Minibinder variants against ribosomal protein bL9

The surface covered by this 71-residue minibinder lay on large ribosomal subunit protein bL9 of Syntrophobacter fumaroxidans. It ran from a long helix across neighbouring helices, loops and a strand, mixing charged and nonpolar side chains.

Target sequence: MKVILTENLSSLGQIGQVVNVAPGYARNYLFPQGLALEATGKNVKELDHRKRVLAAKREKIRQEMLSVAEKINQVKLVLRRKVADEDKLYGSVSAADIQSALEERGFIVARKDIQLDQPIKQLGEFTVSVRVDAQIAATVGVVVEKEE

Starting binder sequence: SYSNYSPQNRKAIELAEKYKKKNPENARLFEKLIEELKKGKSFEEILEAVFEGGESLSLLVIVYQIKRQVQ

All structures and binding outcomes here were computed, not measured. Each design was made from, and compared with, the best so far, called the baseline.

The first design combined F to Y at position 51 with Q to R at position 65. F51, in binder helix 3, had rested against target K57 and K60, and Q65, in helix 4, against target I108. The pair lowered predicted affinity, and the starting sequence remained the baseline. The binder could not be placed reliably, so contacts offered no explanation, and neither mutation could be blamed alone.

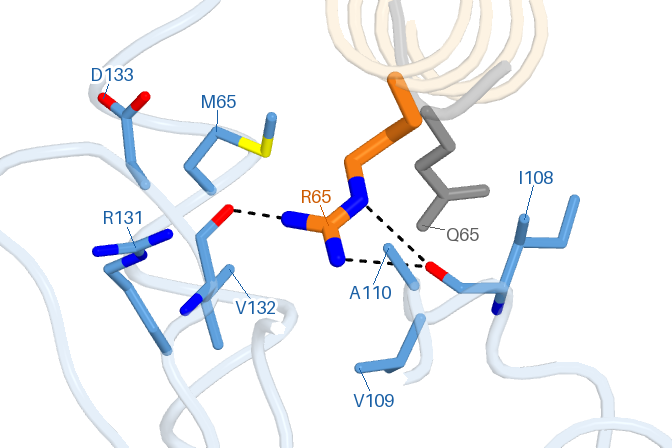
Q to R at position 65, with the old side chain in gray, the new in orange, and target residues including M65, I108 and V132 in blue. These views use one predicted model apiece and draw its polar contacts as dashes; only those that persist from model to model count as bonds in the text.

The next design changed N to F at position 23, a loop site with no lasting target contact. It was predicted to rank slightly above the baseline and replaced it. The ring lay against target E103, G106 and I108, and binder K22 also settled against E103. Covering more of this patch probably gave a small benefit.

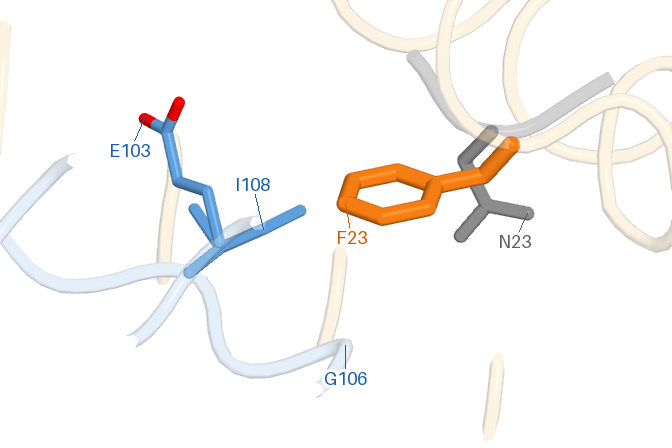
N to F at position 23, beside target E103, G106 and I108.

In helix 4 came R to D at position 68. The arginine had a salt bridge with target D113 and a backbone hydrogen bond with target K112, and sat near the like-charged target R131. The variant's modelled hold was far looser than the baseline's, and R68 stayed. No dependable pose emerged. Reversing the charge plausibly turned attraction to D113 into repulsion.

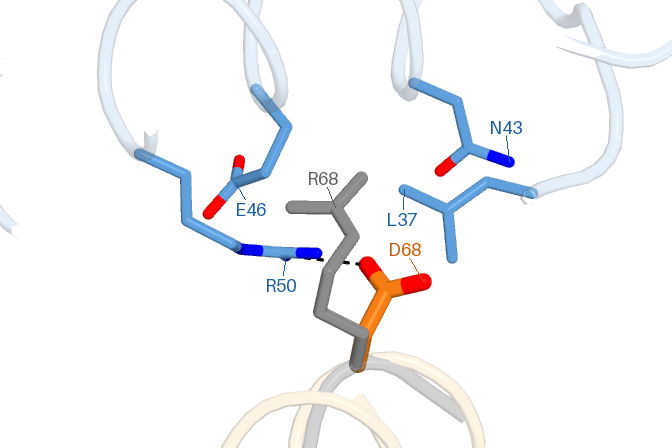
R to D at position 68, with the old binder laid onto the new pose and target L37, N43, E46 and R50 drawn.

Another design paired F to L at position 51 with L to S at position 57. F51 had touched target K57, K60 and I61, and L57, in helix 4, target K60 and E64. Binding was expected to be much stronger than the baseline's, and both mutations were carried forward. L51 kept the same partners, while S57 hydrogen-bonded to E64. Binder L60 also reached E64, binder V61 met target V68, and binder Q65 hydrogen-bonded to the backbone of target V132. Smaller side chains may have let the helices seat better, though neither mutation was tested alone.

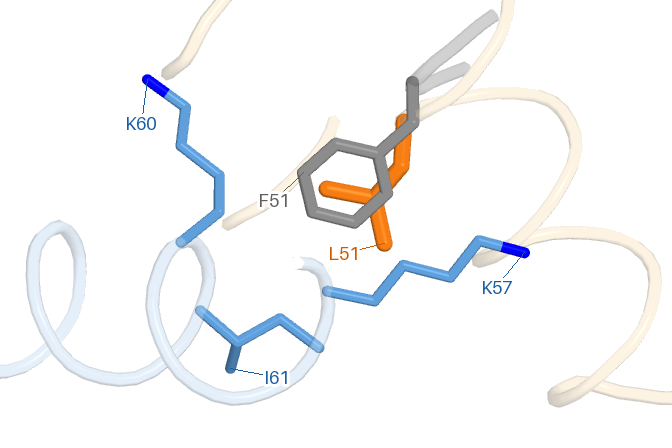
F to L at position 51, beside target K57, K60 and I61.

The loop was then changed back, F to N at position 23, removing the ring from target E103, G106 and I108. The computed interface became neither clearly stronger nor weaker, and the baseline kept F23. The asparagine only grazed G106, and contacts shifted along binder helix 4. The ring's small benefit apparently depended on the rest of the interface.

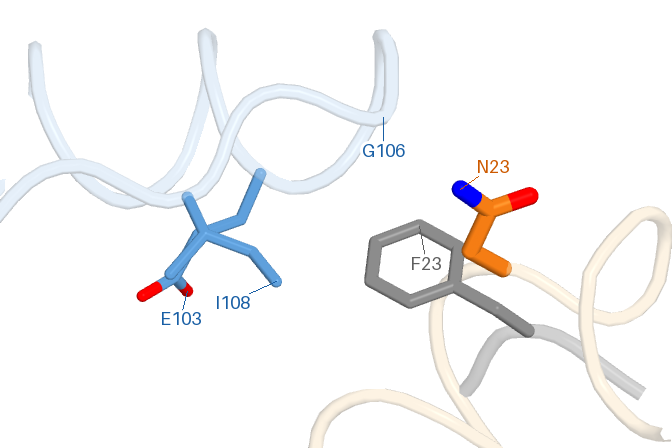
F to N at position 23, with target E103, G106 and I108.

In helix 2, F to Y at position 30 added a hydroxyl to a ring that leaned on target I108. This sharply lowered predicted affinity relative to the baseline, and F30 stayed. The tyrosine scarcely reached I108. Binder V61 lost target M65, binder Q69 lost target V109, and binder Q65 moved its hydrogen bond from the V132 backbone to that of I108. The polar hydroxyl may have fitted poorly in a nonpolar space.

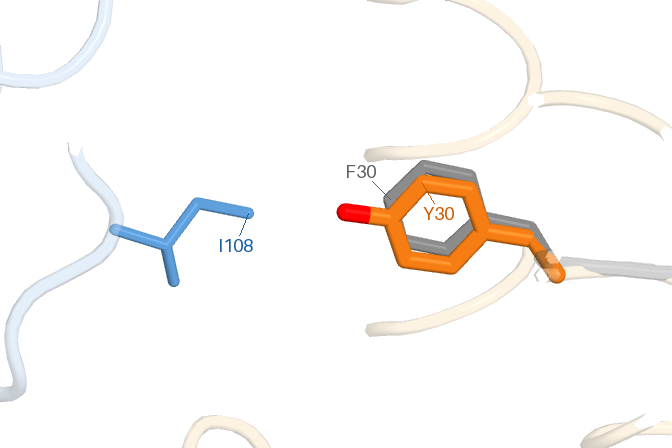
F to Y at position 30, with target I108.

Next, Q to R at position 65 was tried alone. The glutamine had touched target I108 and hydrogen-bonded to the backbone of target V132. The variant was predicted to rank far below the baseline and was dropped. It had no trustworthy placement. A longer, charged side chain probably did not fit where the neutral amide had, which could also account for the first design's result.

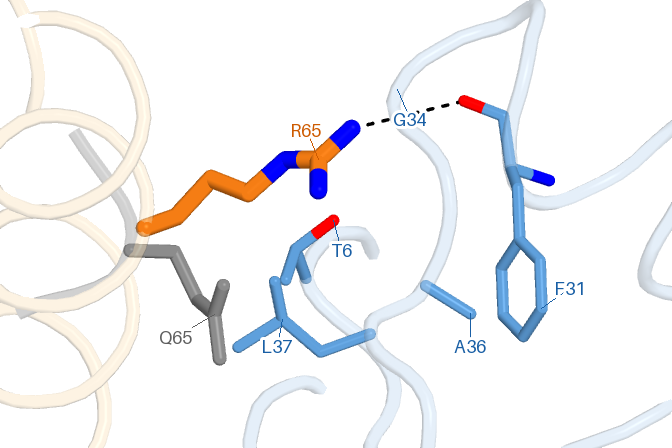
Q to R at position 65, with the old binder laid onto the new pose and target T6, F31, G34, A36 and L37 drawn.

The mutation V to I at position 61 enlarged a helix 4 residue lying against target M65 and V68. Judged against the baseline, the modelled hold was slightly looser, and valine stayed. Isoleucine kept the same partners. Elsewhere, binder L47 gained target I61, while binder L60 lost target E64 and binder Q69 lost target V109. These mixed shifts gave no clear cause.

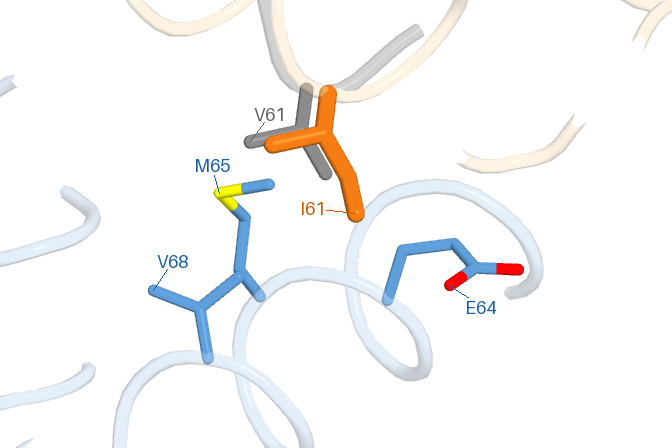
V to I at position 61, beside target E64, M65 and V68.

A further design made V to Y at position 61, again replacing the valine against target M65 and V68. Expected binding was on par with the baseline, which was retained. Tyrosine kept those contacts, reached target I108 and hydrogen-bonded to its backbone. Binder R68 gained a salt bridge with target D133, but binder K18 lost its bridge with target E103. Gains and losses may have cancelled, and size alone did not seem to limit this position.

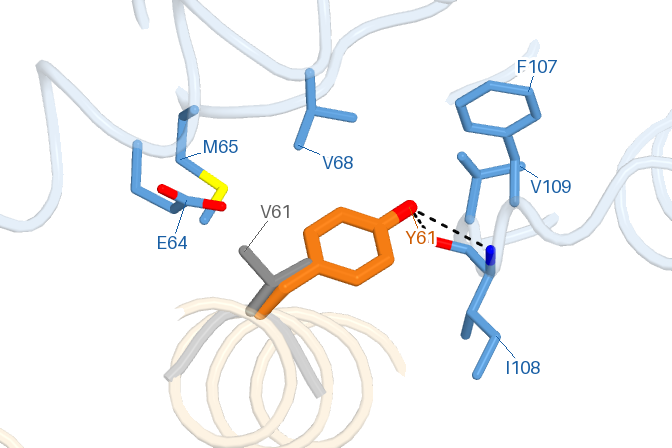
V to Y at position 61, among target residues including M65, V68 and I108.

Then came Y to W at position 19 together with Y to M at position 64. Y19, in helix 1, had lain against target E103 and I108, hydrogen-bonding to E103. Y64, in helix 4, had covered target I61, M65 and D133, hydrogen-bonding to D133. The computed interface became far weaker, and both tyrosines stayed. W19 kept its packing without the hydrogen bond, M64 touched only I61 and M65, and binder K18 lost its salt bridge. Losing hydroxyls that paired with acidic groups was a likely cause, but each mutation's share was unknown.

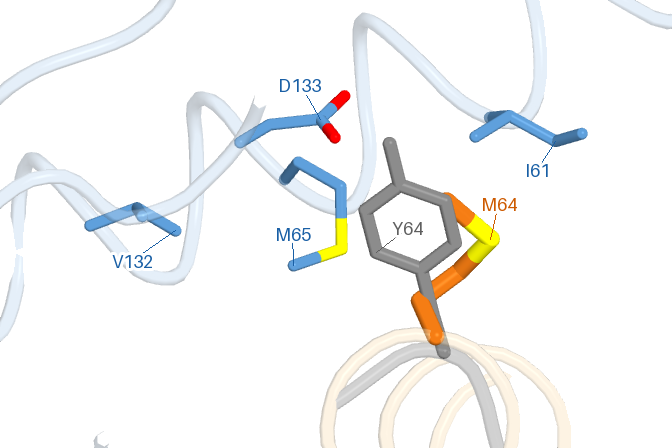
Y to M at position 64, with target I61, M65, V132 and D133.

In helix 1, K to A at position 18 removed a lysine that formed a salt bridge with target E103. Predicted affinity fell far below the baseline, and K18 stayed. No reliable pose was found. The bridge had vanished in the Y61 design without net cost, so its loss seemed an incomplete explanation; the lysine's overall charge or its support of the binder's fold may also have mattered.

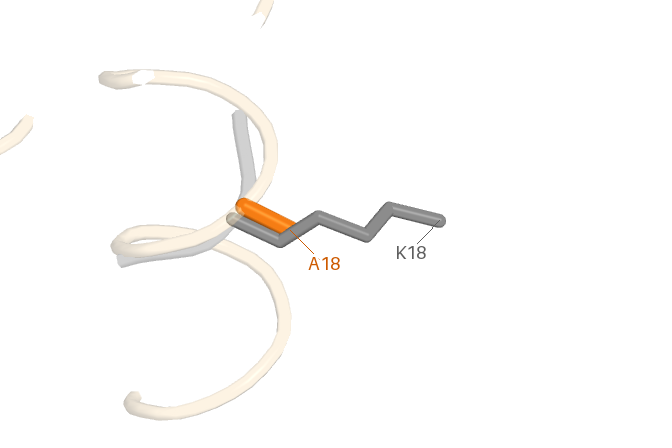
K to A at position 18, with the old binder laid onto the new pose.

The mutation Q to Y at position 65 replaced the glutamine that met target I108 and the V132 backbone. This binder was predicted to rank far below the baseline and was set aside. Its position on the target was uncertain. As with arginine, the site appeared to reject a side chain bulkier than glutamine.

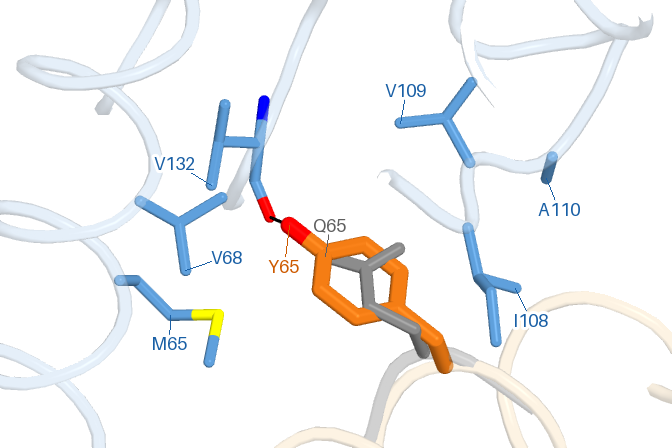
Q to Y at position 65, with target residues including M65, I108 and V132.

In helix 3, E to D at position 48 shortened a side chain that formed a salt bridge with target K57. The modelled hold was slightly firmer, and this design became the baseline. Aspartate kept the bridge, binder Q65 switched its hydrogen bond to the target I108 backbone, and binder L60 and V61 lost some packing. The contacts did not explain the gain. The same Q65 switch had accompanied losses with Y30 and I61, making it a poor guide to outcome.

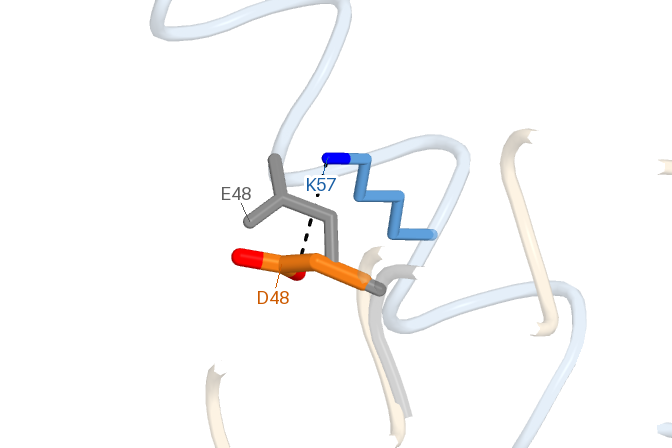
E to D at position 48, beside target K57.

The mutation S to P at position 57 removed the serine that hydrogen-bonded to target E64. Expected binding roughly matched the baseline, and serine stayed. Proline rested against E64, and binder V61 regained target M65. The hydrogen bond thus seemed dispensable when another compact residue filled the space.

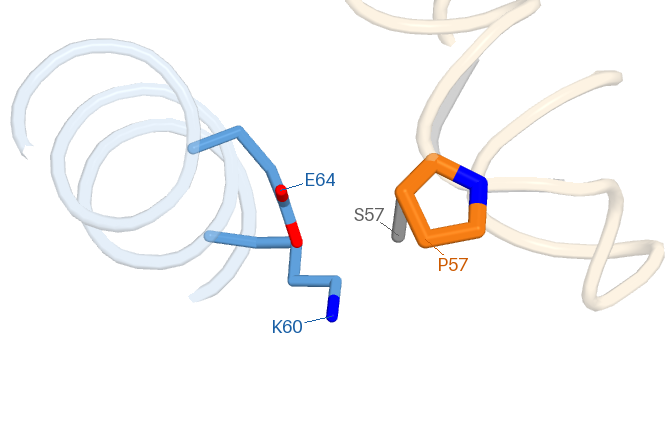
S to P at position 57, with target K60 and E64.

The best design overall carried N to F at position 23, E to D at position 48, F to L at position 51 and L to S at position 57. It was predicted to bind far better than the start, with a confidently modelled interface.

Final binder sequence: SYSNYSPQNRKAIELAEKYKKKFPENARLFEKLIEELKKGKSFEEILDAVLEGGESSSLLVIVYQIKRQVQ

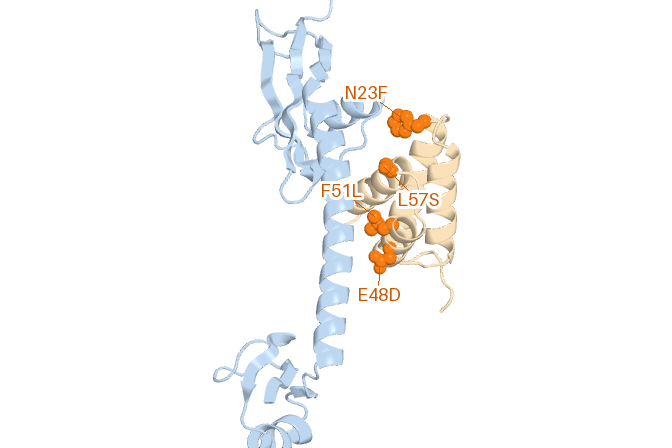
The final complex, with the target in pale blue, the binder in pale orange and side chains that differ from the start as orange spheres.

The predictions favored a binder that surrounded target I108 with F30, Y19 and the neutral amide of Q65, with F23 a modest extra at most. They favored positive side chains at binder positions 18 and 68, facing target E103 and D113, and tyrosines at 19 and 64, tested only together, that could both pack and hydrogen-bond to acids. Along the target's long helix, the largest predicted gain came from binder L51 and S57 jointly. Proline also served at 57, aspartate had a slight edge at 48, and valine or tyrosine did a little better than isoleucine at 61. The predictions argued against tyrosine at 30, arginine or tyrosine at 65, alanine at 18, aspartate at 68, and replacing both interface tyrosines at once.